A tryptophan on one of the target's helices is the landmark of this site, with a leucine and a methionine following it in sequence and charged side chains nearby. The target is a PIN domain-containing protein from Candidatus Heimdallarchaeota, and the binder is a helical minibinder of 67 residues.

Target sequence: MNNKTRKATVIDTGVLIEYLTIDPEKREEQKYKEYLETQLFKNKKYERFVISFLTRTELLYIHCRMNGWKKAKQYVGEIVKNLTIIRTKELDDLAAMIKCQLPIALVDCYGLAIGWLMNIPVYFVEEKELTEQLRKTIREKMNIEINVVKKL

Starting binder: MAKRRKALEKFQDRFGDDPDGLLEKADKHPEAFAKLVSAIAALFFGDDEDDEELEKELDEAIKILLD

All structures and binding effects here come from computation, and none has been measured. Each design makes replacements in the incumbent, meaning the best binder so far.

## Design 1: positions 12 and 20

The replacements are glutamine 12 to phenylalanine and aspartate 20 to serine. Gln12, in the binder's first helix, hydrogen bonds to the backbone of target Trp116 and rests against target Met118 and Asn119. Asp20, in the second helix, forms a salt bridge with target Arg48.

In this variant, predicted recognition of the target is far poorer, and no reliable bound structure emerges. Losing either polar interaction could be responsible, and this pair cannot separate them.

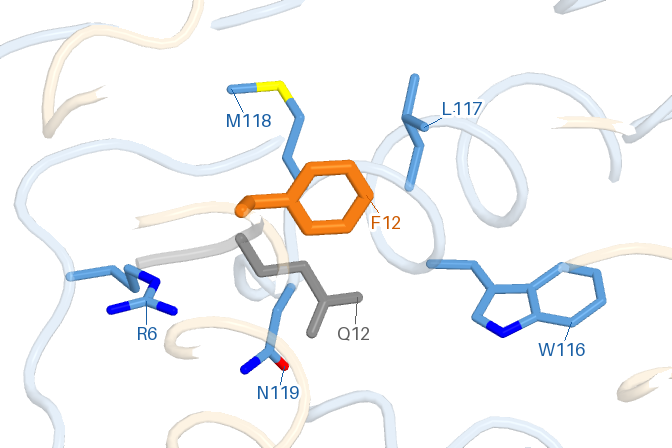
Glutamine 12 (gray) to phenylalanine (orange), overlaid on the earlier pose, with target Trp116, Met118 and Asn119 in blue. Only one of the repeated predictions is pictured each time, with dashes for its possible hydrogen bonds; the discussion ignores those that don't recur across predictions.

## Design 2: position 34

Alanine 34 to leucine enlarges a third-helix residue that sits against target Glu90. The prediction is a regression from the incumbent. The binder cannot be placed with confidence, but a bulky hydrocarbon plausibly fits badly so close to a carboxylate.

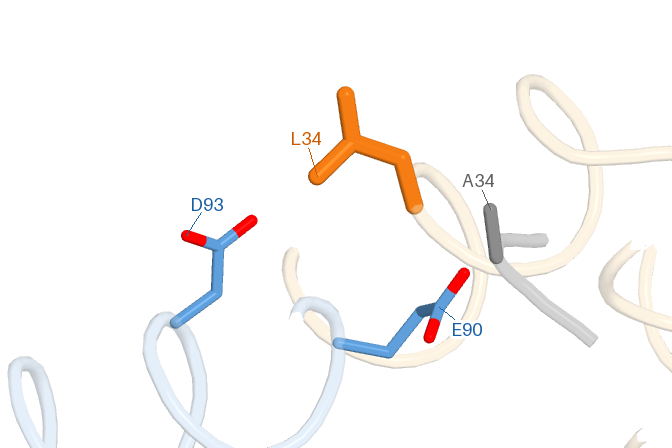
Alanine 34 to leucine, beside target Glu90 and Asp93.

## Design 3: position 33

Phenylalanine 33 to threonine changes the neighboring residue, whose ring lies against target Thr88, Glu90 and Leu117. This makes for a worse predicted binder, with an uncertain pose. Threonine is probably too short to span that patch, and its beta branching is also less suited to a helix.

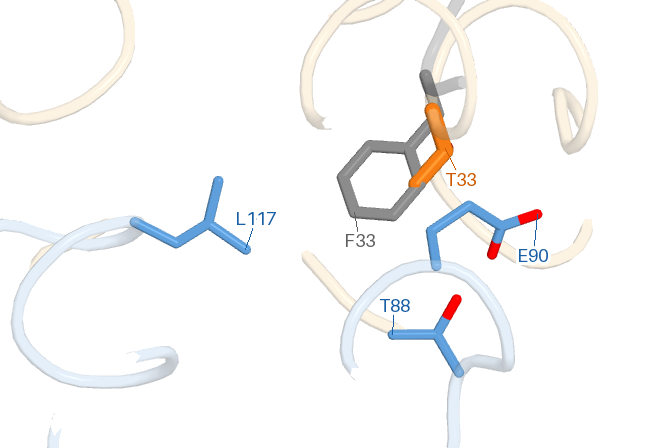
Phenylalanine 33 to threonine, with target Thr88, Glu90 and Leu117.

## Design 4: position 12

Glutamine 12 to methionine puts a thioether in place of the amide that bonds to the backbone of target Trp116. Computed affinity drops sharply, and the complex is poorly defined. Methionine has similar length and flexibility but no side-chain hydrogen bond donor, which suggests that filling the space is not enough.

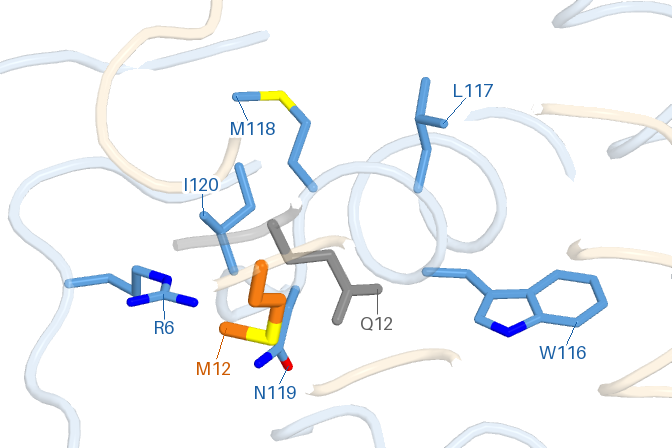
Glutamine 12 to methionine, overlaid on the earlier pose near target Trp116, Met118 and Asn119.

## Design 5: positions 4 and 19

Arginine 4 to tyrosine comes with proline 19 to isoleucine. Arg4, in the binder's opening loop, has no persistent partner at this stage, while Pro19 in the second helix nestles against target Thr84 and Met118.

The variant is expected to associate less readily than the incumbent and gives no dependable pose. Losing the compact proline ring is a plausible cause, although the tyrosine may contribute.

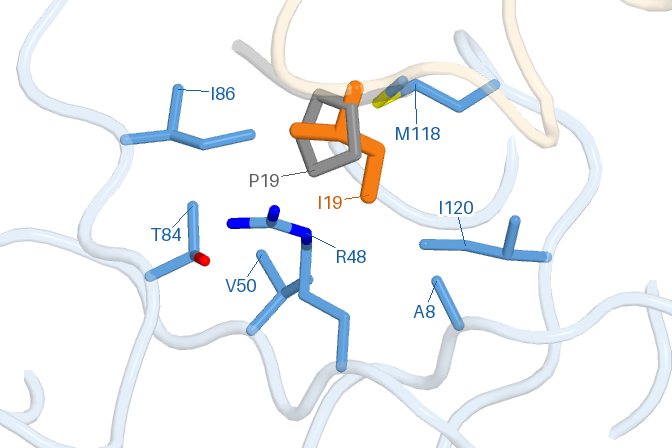
Proline 19 to isoleucine, among target Val50, Thr84, Ile86 and Met118.

## Design 6: positions 2 and 11

This design combines alanine 2 to histidine with phenylalanine 11 to arginine. Ala2 is a loop residue without lasting target contact, and Phe11 in the first helix only grazes target Leu117.

Modelled recognition is poorer, and the binding geometry is unclear. The old contacts explain little, though a charge at position 11 might disturb the binder's own packing.

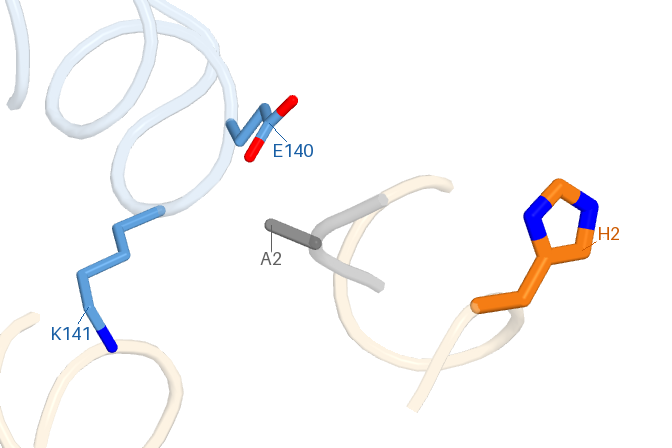
Alanine 2 to histidine, overlaid on the earlier pose near target Glu140 and Lys141.

## Design 7: position 17

Aspartate 17 to leucine alters the loop between the binder's first two helices, where Asp17 leans on target Lys7 and hydrogen bonds to its backbone. The computed result is a step back from the incumbent, without a trustworthy pose. Leucine's side chain cannot accept that bond, so the loop probably loses a tether.

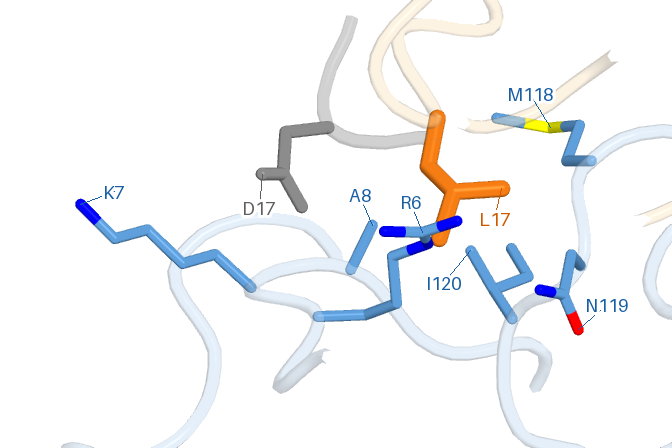
Aspartate 17 to leucine, overlaid on the earlier pose beside target Arg6, Lys7 and Ala8.

## Design 8: position 12

Glutamine 12 to phenylalanine now appears alone, at the residue that reaches the backbone of target Trp116. It makes for a worse predicted binder, again with uncertain placement. Like methionine, phenylalanine lacks the donor this spot seems to need. The loss is smaller than in design 1, hinting that removing the binder's Asp20 did additional harm there.

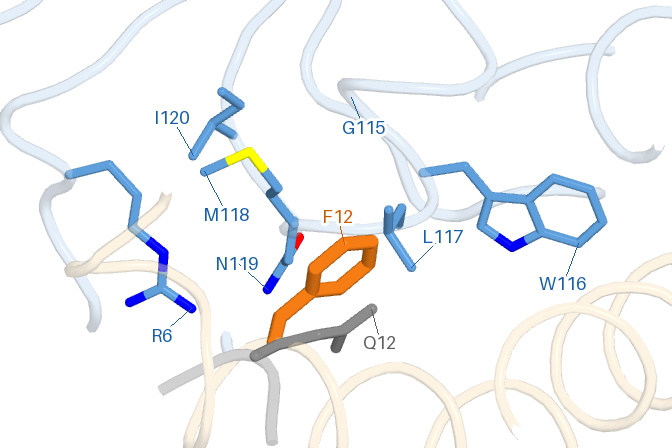
Glutamine 12 to phenylalanine, overlaid on the earlier pose against target Trp116, Leu117, Met118 and Asn119.

## Design 9: position 19

Proline 19 to alanine removes the ring that meets target Thr84 and Met118. Predicted affinity falls steeply, and no convincing complex forms. Proline both supplies a compact nonpolar surface and restricts the backbone near the start of a helix, and either role could matter here.

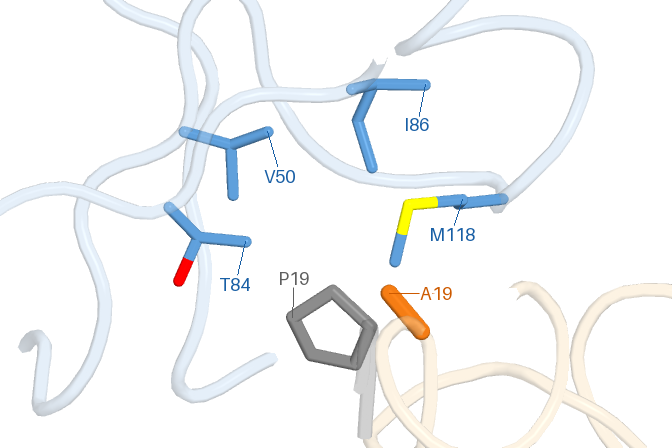
Proline 19 to alanine, overlaid on the earlier pose with target Val50, Thr84, Ile86 and Met118.

## Design 10: position 30

Proline 30 to lysine changes a third-helix residue that just brushes target Glu90. The variant is predicted to associate about as readily as the incumbent and is not kept.

Lys30 also only skims that glutamate, forming no salt bridge, while binder Pro19 picks up target Ala8. An opposite charge nearby apparently offers little at this edge of the interface.

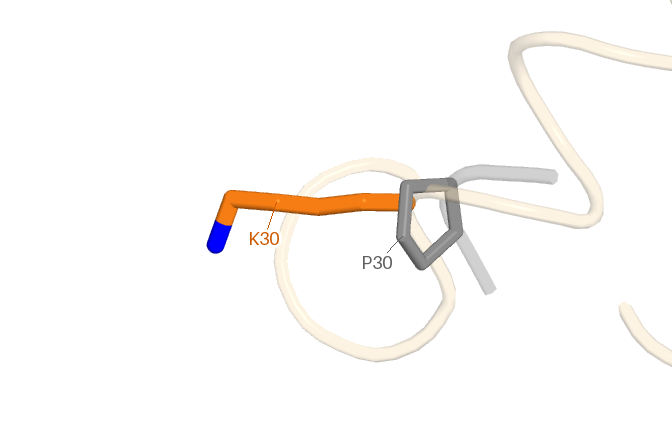
Proline 30 to lysine, with no target residue close enough to draw.

## Design 11: positions 9 and 11

Glutamate 9 to aspartate and phenylalanine 11 to isoleucine both fall in the first helix. The original residues make only glancing contact, with target Met1 and Leu117 respectively.

Predicted recognition is far poorer, with no reliable pose. Such light contacts do not explain the loss. Both new residues tend to be less favorable in helices, so the binder's own structure may suffer.

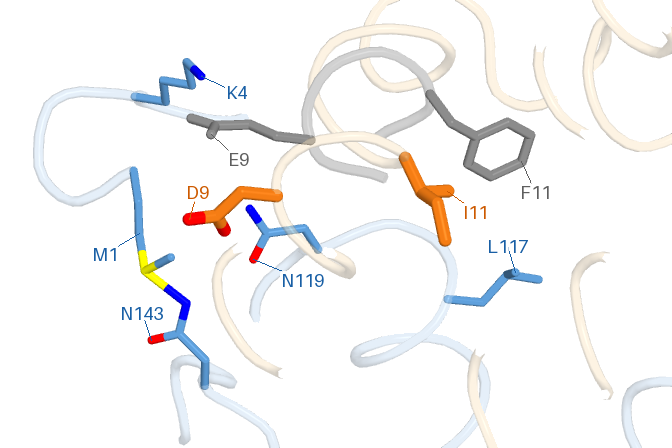
Phenylalanine 11 to isoleucine and glutamate 9 to aspartate, overlaid on the earlier pose near target Met1, Lys4 and Leu117.

## Design 12: positions 26 and 62

Alanine 26 to valine in the second helix accompanies isoleucine 62 to valine in the fourth. Neither original residue consistently touches the target. The prediction is an improvement on the incumbent, and both replacements carry forward.

The valines also stay off the interface, although binder Pro19 gains contact with target Ala8. That contact brought no benefit in design 10, so adjusted internal packing is a more plausible guess, with neither valine individually credited.

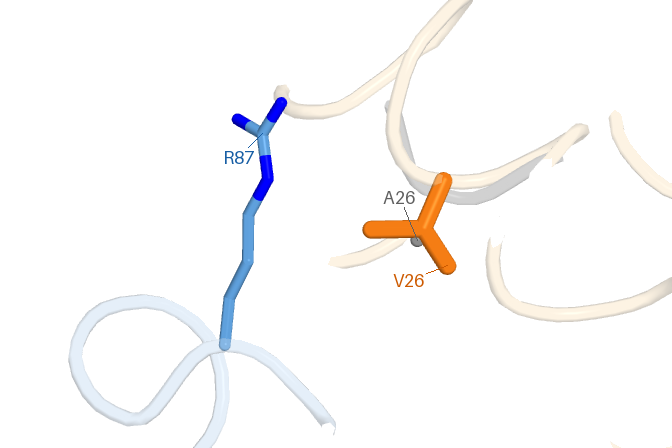
Alanine 26 to valine near target Arg87, with the old binder overlaid on the new pose.

## Design 13: position 7

Alanine 7 to serine adds a hydroxyl to a first-helix position with no regular target partner. This makes for a better predicted binder, and Ser7 joins the incumbent. The serine finds no stable partner on the target either, so the contacts leave the gain unexplained.

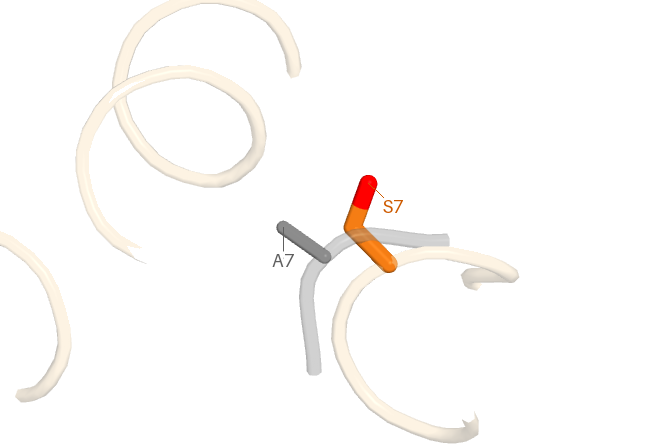
Alanine 7 to serine, with no target residue within drawing distance.

## Design 14: positions 33 and 36

The third helix receives phenylalanine 33 to methionine and leucine 36 to valine. Phe33 covers target Thr88, Glu90 and Leu117, while Leu36 lightly touches the last of these. Computed affinity goes down.

Met33 retains target Glu90 and Leu117 but misses Thr88. Binder Gln12 loses a hydrogen bond to the backbone of target Leu117, and binder Ala34 leaves target Glu90. New packing by binder Ile40 and Phe44 apparently does not compensate. Together with design 3, this suggests a preference for the broad ring, though Val36 may share the blame.

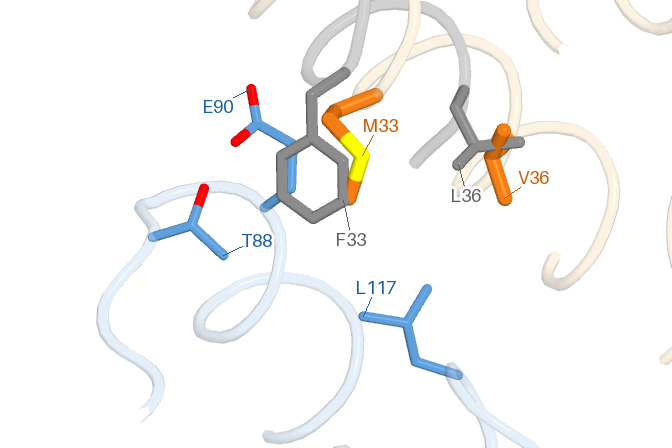
Phenylalanine 33 to methionine and leucine 36 to valine, with target Thr88, Glu90 and Leu117.

## Design 15: position 40

Isoleucine 40 to alanine shortens a third-helix side chain that presses on target Trp116. The variant is predicted to associate far more readily and becomes the incumbent.

Ala40 hardly reaches the tryptophan, but binder Val37, Phe44 and Phe45 gain contacts with target Leu117, Lys141 and Ile98 respectively. The isoleucine may have propped the helix away from the surface, whereas alanine lets it settle and is an excellent helix former too. A residue can touch the target and still be too large for its position.

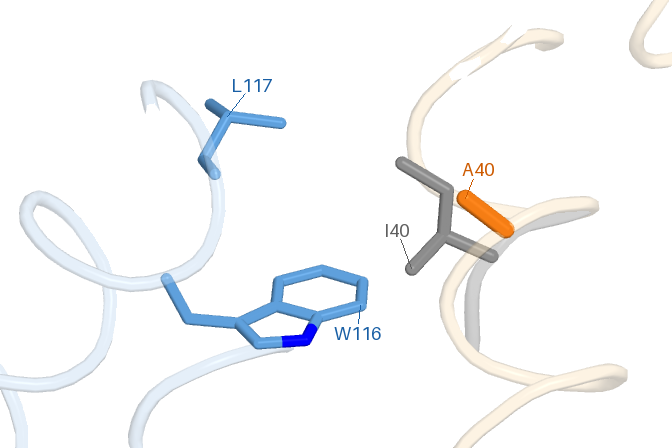
Isoleucine 40 to alanine, facing target Trp116 and Leu117.

## Design 16: positions 12 and 41

Glutamine 12 to asparagine is paired with alanine 41 to serine. In the incumbent, Gln12 bonds to the backbones of target Trp116 and Leu117, and Ala41 in the third helix touches target Met97. Predicted recognition is better, and both replacements are kept.

Asn12 holds the bond to target Leu117 and still lies against Met118 and Asn119, while Ser41 stays on target Met97. The binder's opening loop now engages: its Met1 and Ala2 meet target Asn143, and its Arg4 bonds to the backbone of target Trp116. The contacts gained in design 15 disappear. Perhaps the shorter amide preserves the polar anchor while making room for Arg4, but neither replacement is tested alone.

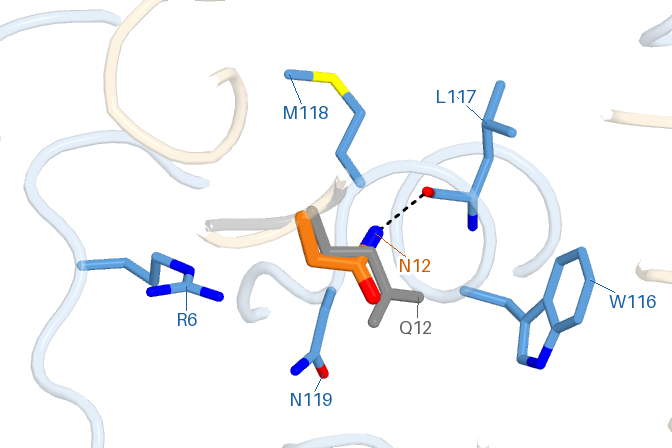
Glutamine 12 to asparagine, beside target Trp116, Leu117, Met118 and Asn119.

## Design 17: positions 12 and 37

Here the replacements are asparagine 12 to phenylalanine and valine 37 to alanine. Asn12 bonds to the backbone of target Leu117, and Val37 in the third helix sits against target Glu90 and Leu94.

The prediction is a large regression from the incumbent, with the pose unresolved. That fits the earlier nonpolar replacements at position 12, and trimming Val37 may cost packing as well.

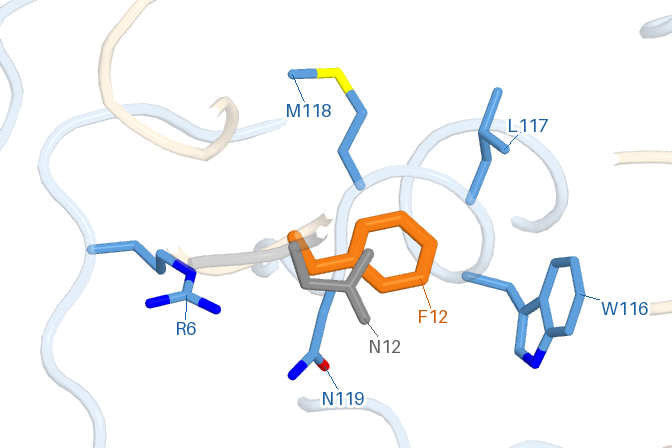
Asparagine 12 to phenylalanine, overlaid on the earlier pose near target Trp116, Leu117 and Asn119.

## Design 18: position 19

Proline 19 to valine changes a residue now surrounded by target Ala8, Arg48, Val50, Thr84 and Met118. It makes for a worse predicted binder, so the incumbent stands.

Of those partners, Val19 keeps only Arg48. Binder Asp20 loses its hydrogen bond to target Thr84 and binder Leu23 leaves target Ile86, although binder Phe44 and Phe45 gain some packing. Since designs with isoleucine and alanine also fare poorly, proline's particular shape probably seats the second helix.

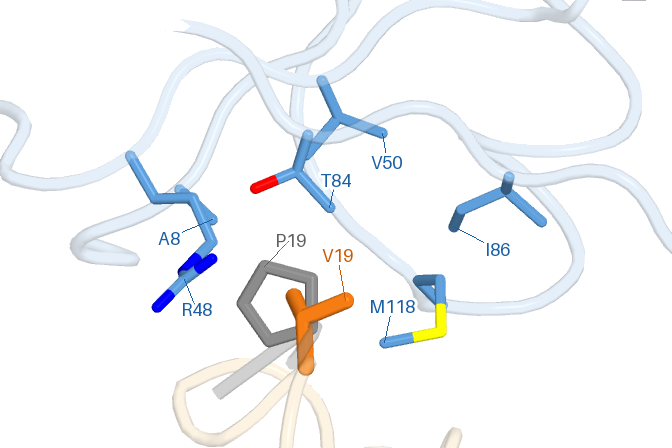
Proline 19 to valine, among target Ala8, Arg48, Val50, Thr84 and Met118.

## What the predictions favor

The best binder overall is design 16, predicted to be far better than the start. It carries alanine 7 to serine, glutamine 12 to asparagine, alanine 26 to valine, isoleucine 40 to alanine, alanine 41 to serine and isoleucine 62 to valine, and its interface is modelled with confidence.

Final binder: MAKRRKSLEKFNDRFGDDPDGLLEKVDKHPEAFAKLVSAASALFFGDDEDDEELEKELDEAVKILLD

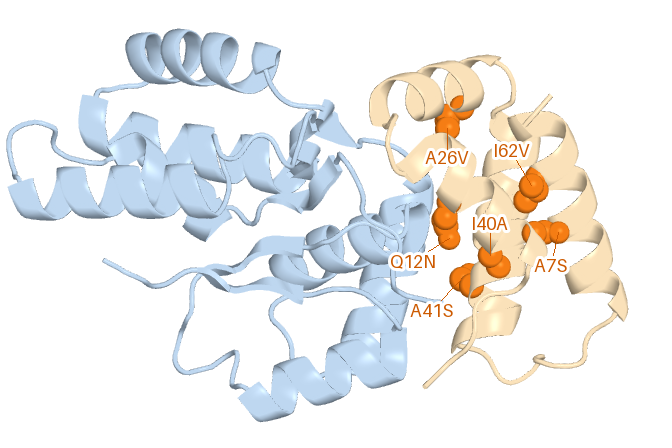
The whole final complex, with the target pale blue, the binder pale orange and the side chains that differ from the start as orange spheres.

The predictions favor polar side chains that reach the target's exposed backbone: an amide at binder position 12 for target Trp116 or Leu117, and aspartate at 17 for target Lys7. In the final model, binder Arg4 also bonds to the backbone of target Trp116, and binder Asp13 and Asp20 pair with target Arg6 and Arg48.

For packing, they favor proline at binder position 19 against target Thr84 and Met118, phenylalanine at 33 across target Thr88, Glu90 and Leu117, and small residues at 34 and especially 40. Binder Val37 covers target Leu94, while binder Phe44 and Phe45 meet target Trp116 and Met142, though these roles are not tested individually.

The replacements to avoid are nonpolar ones at 12 and 17, loss of the rings at 19 and 33 (and possibly 11), and bulk at 34 or 40, where the third helix approaches target Glu90 and Trp116.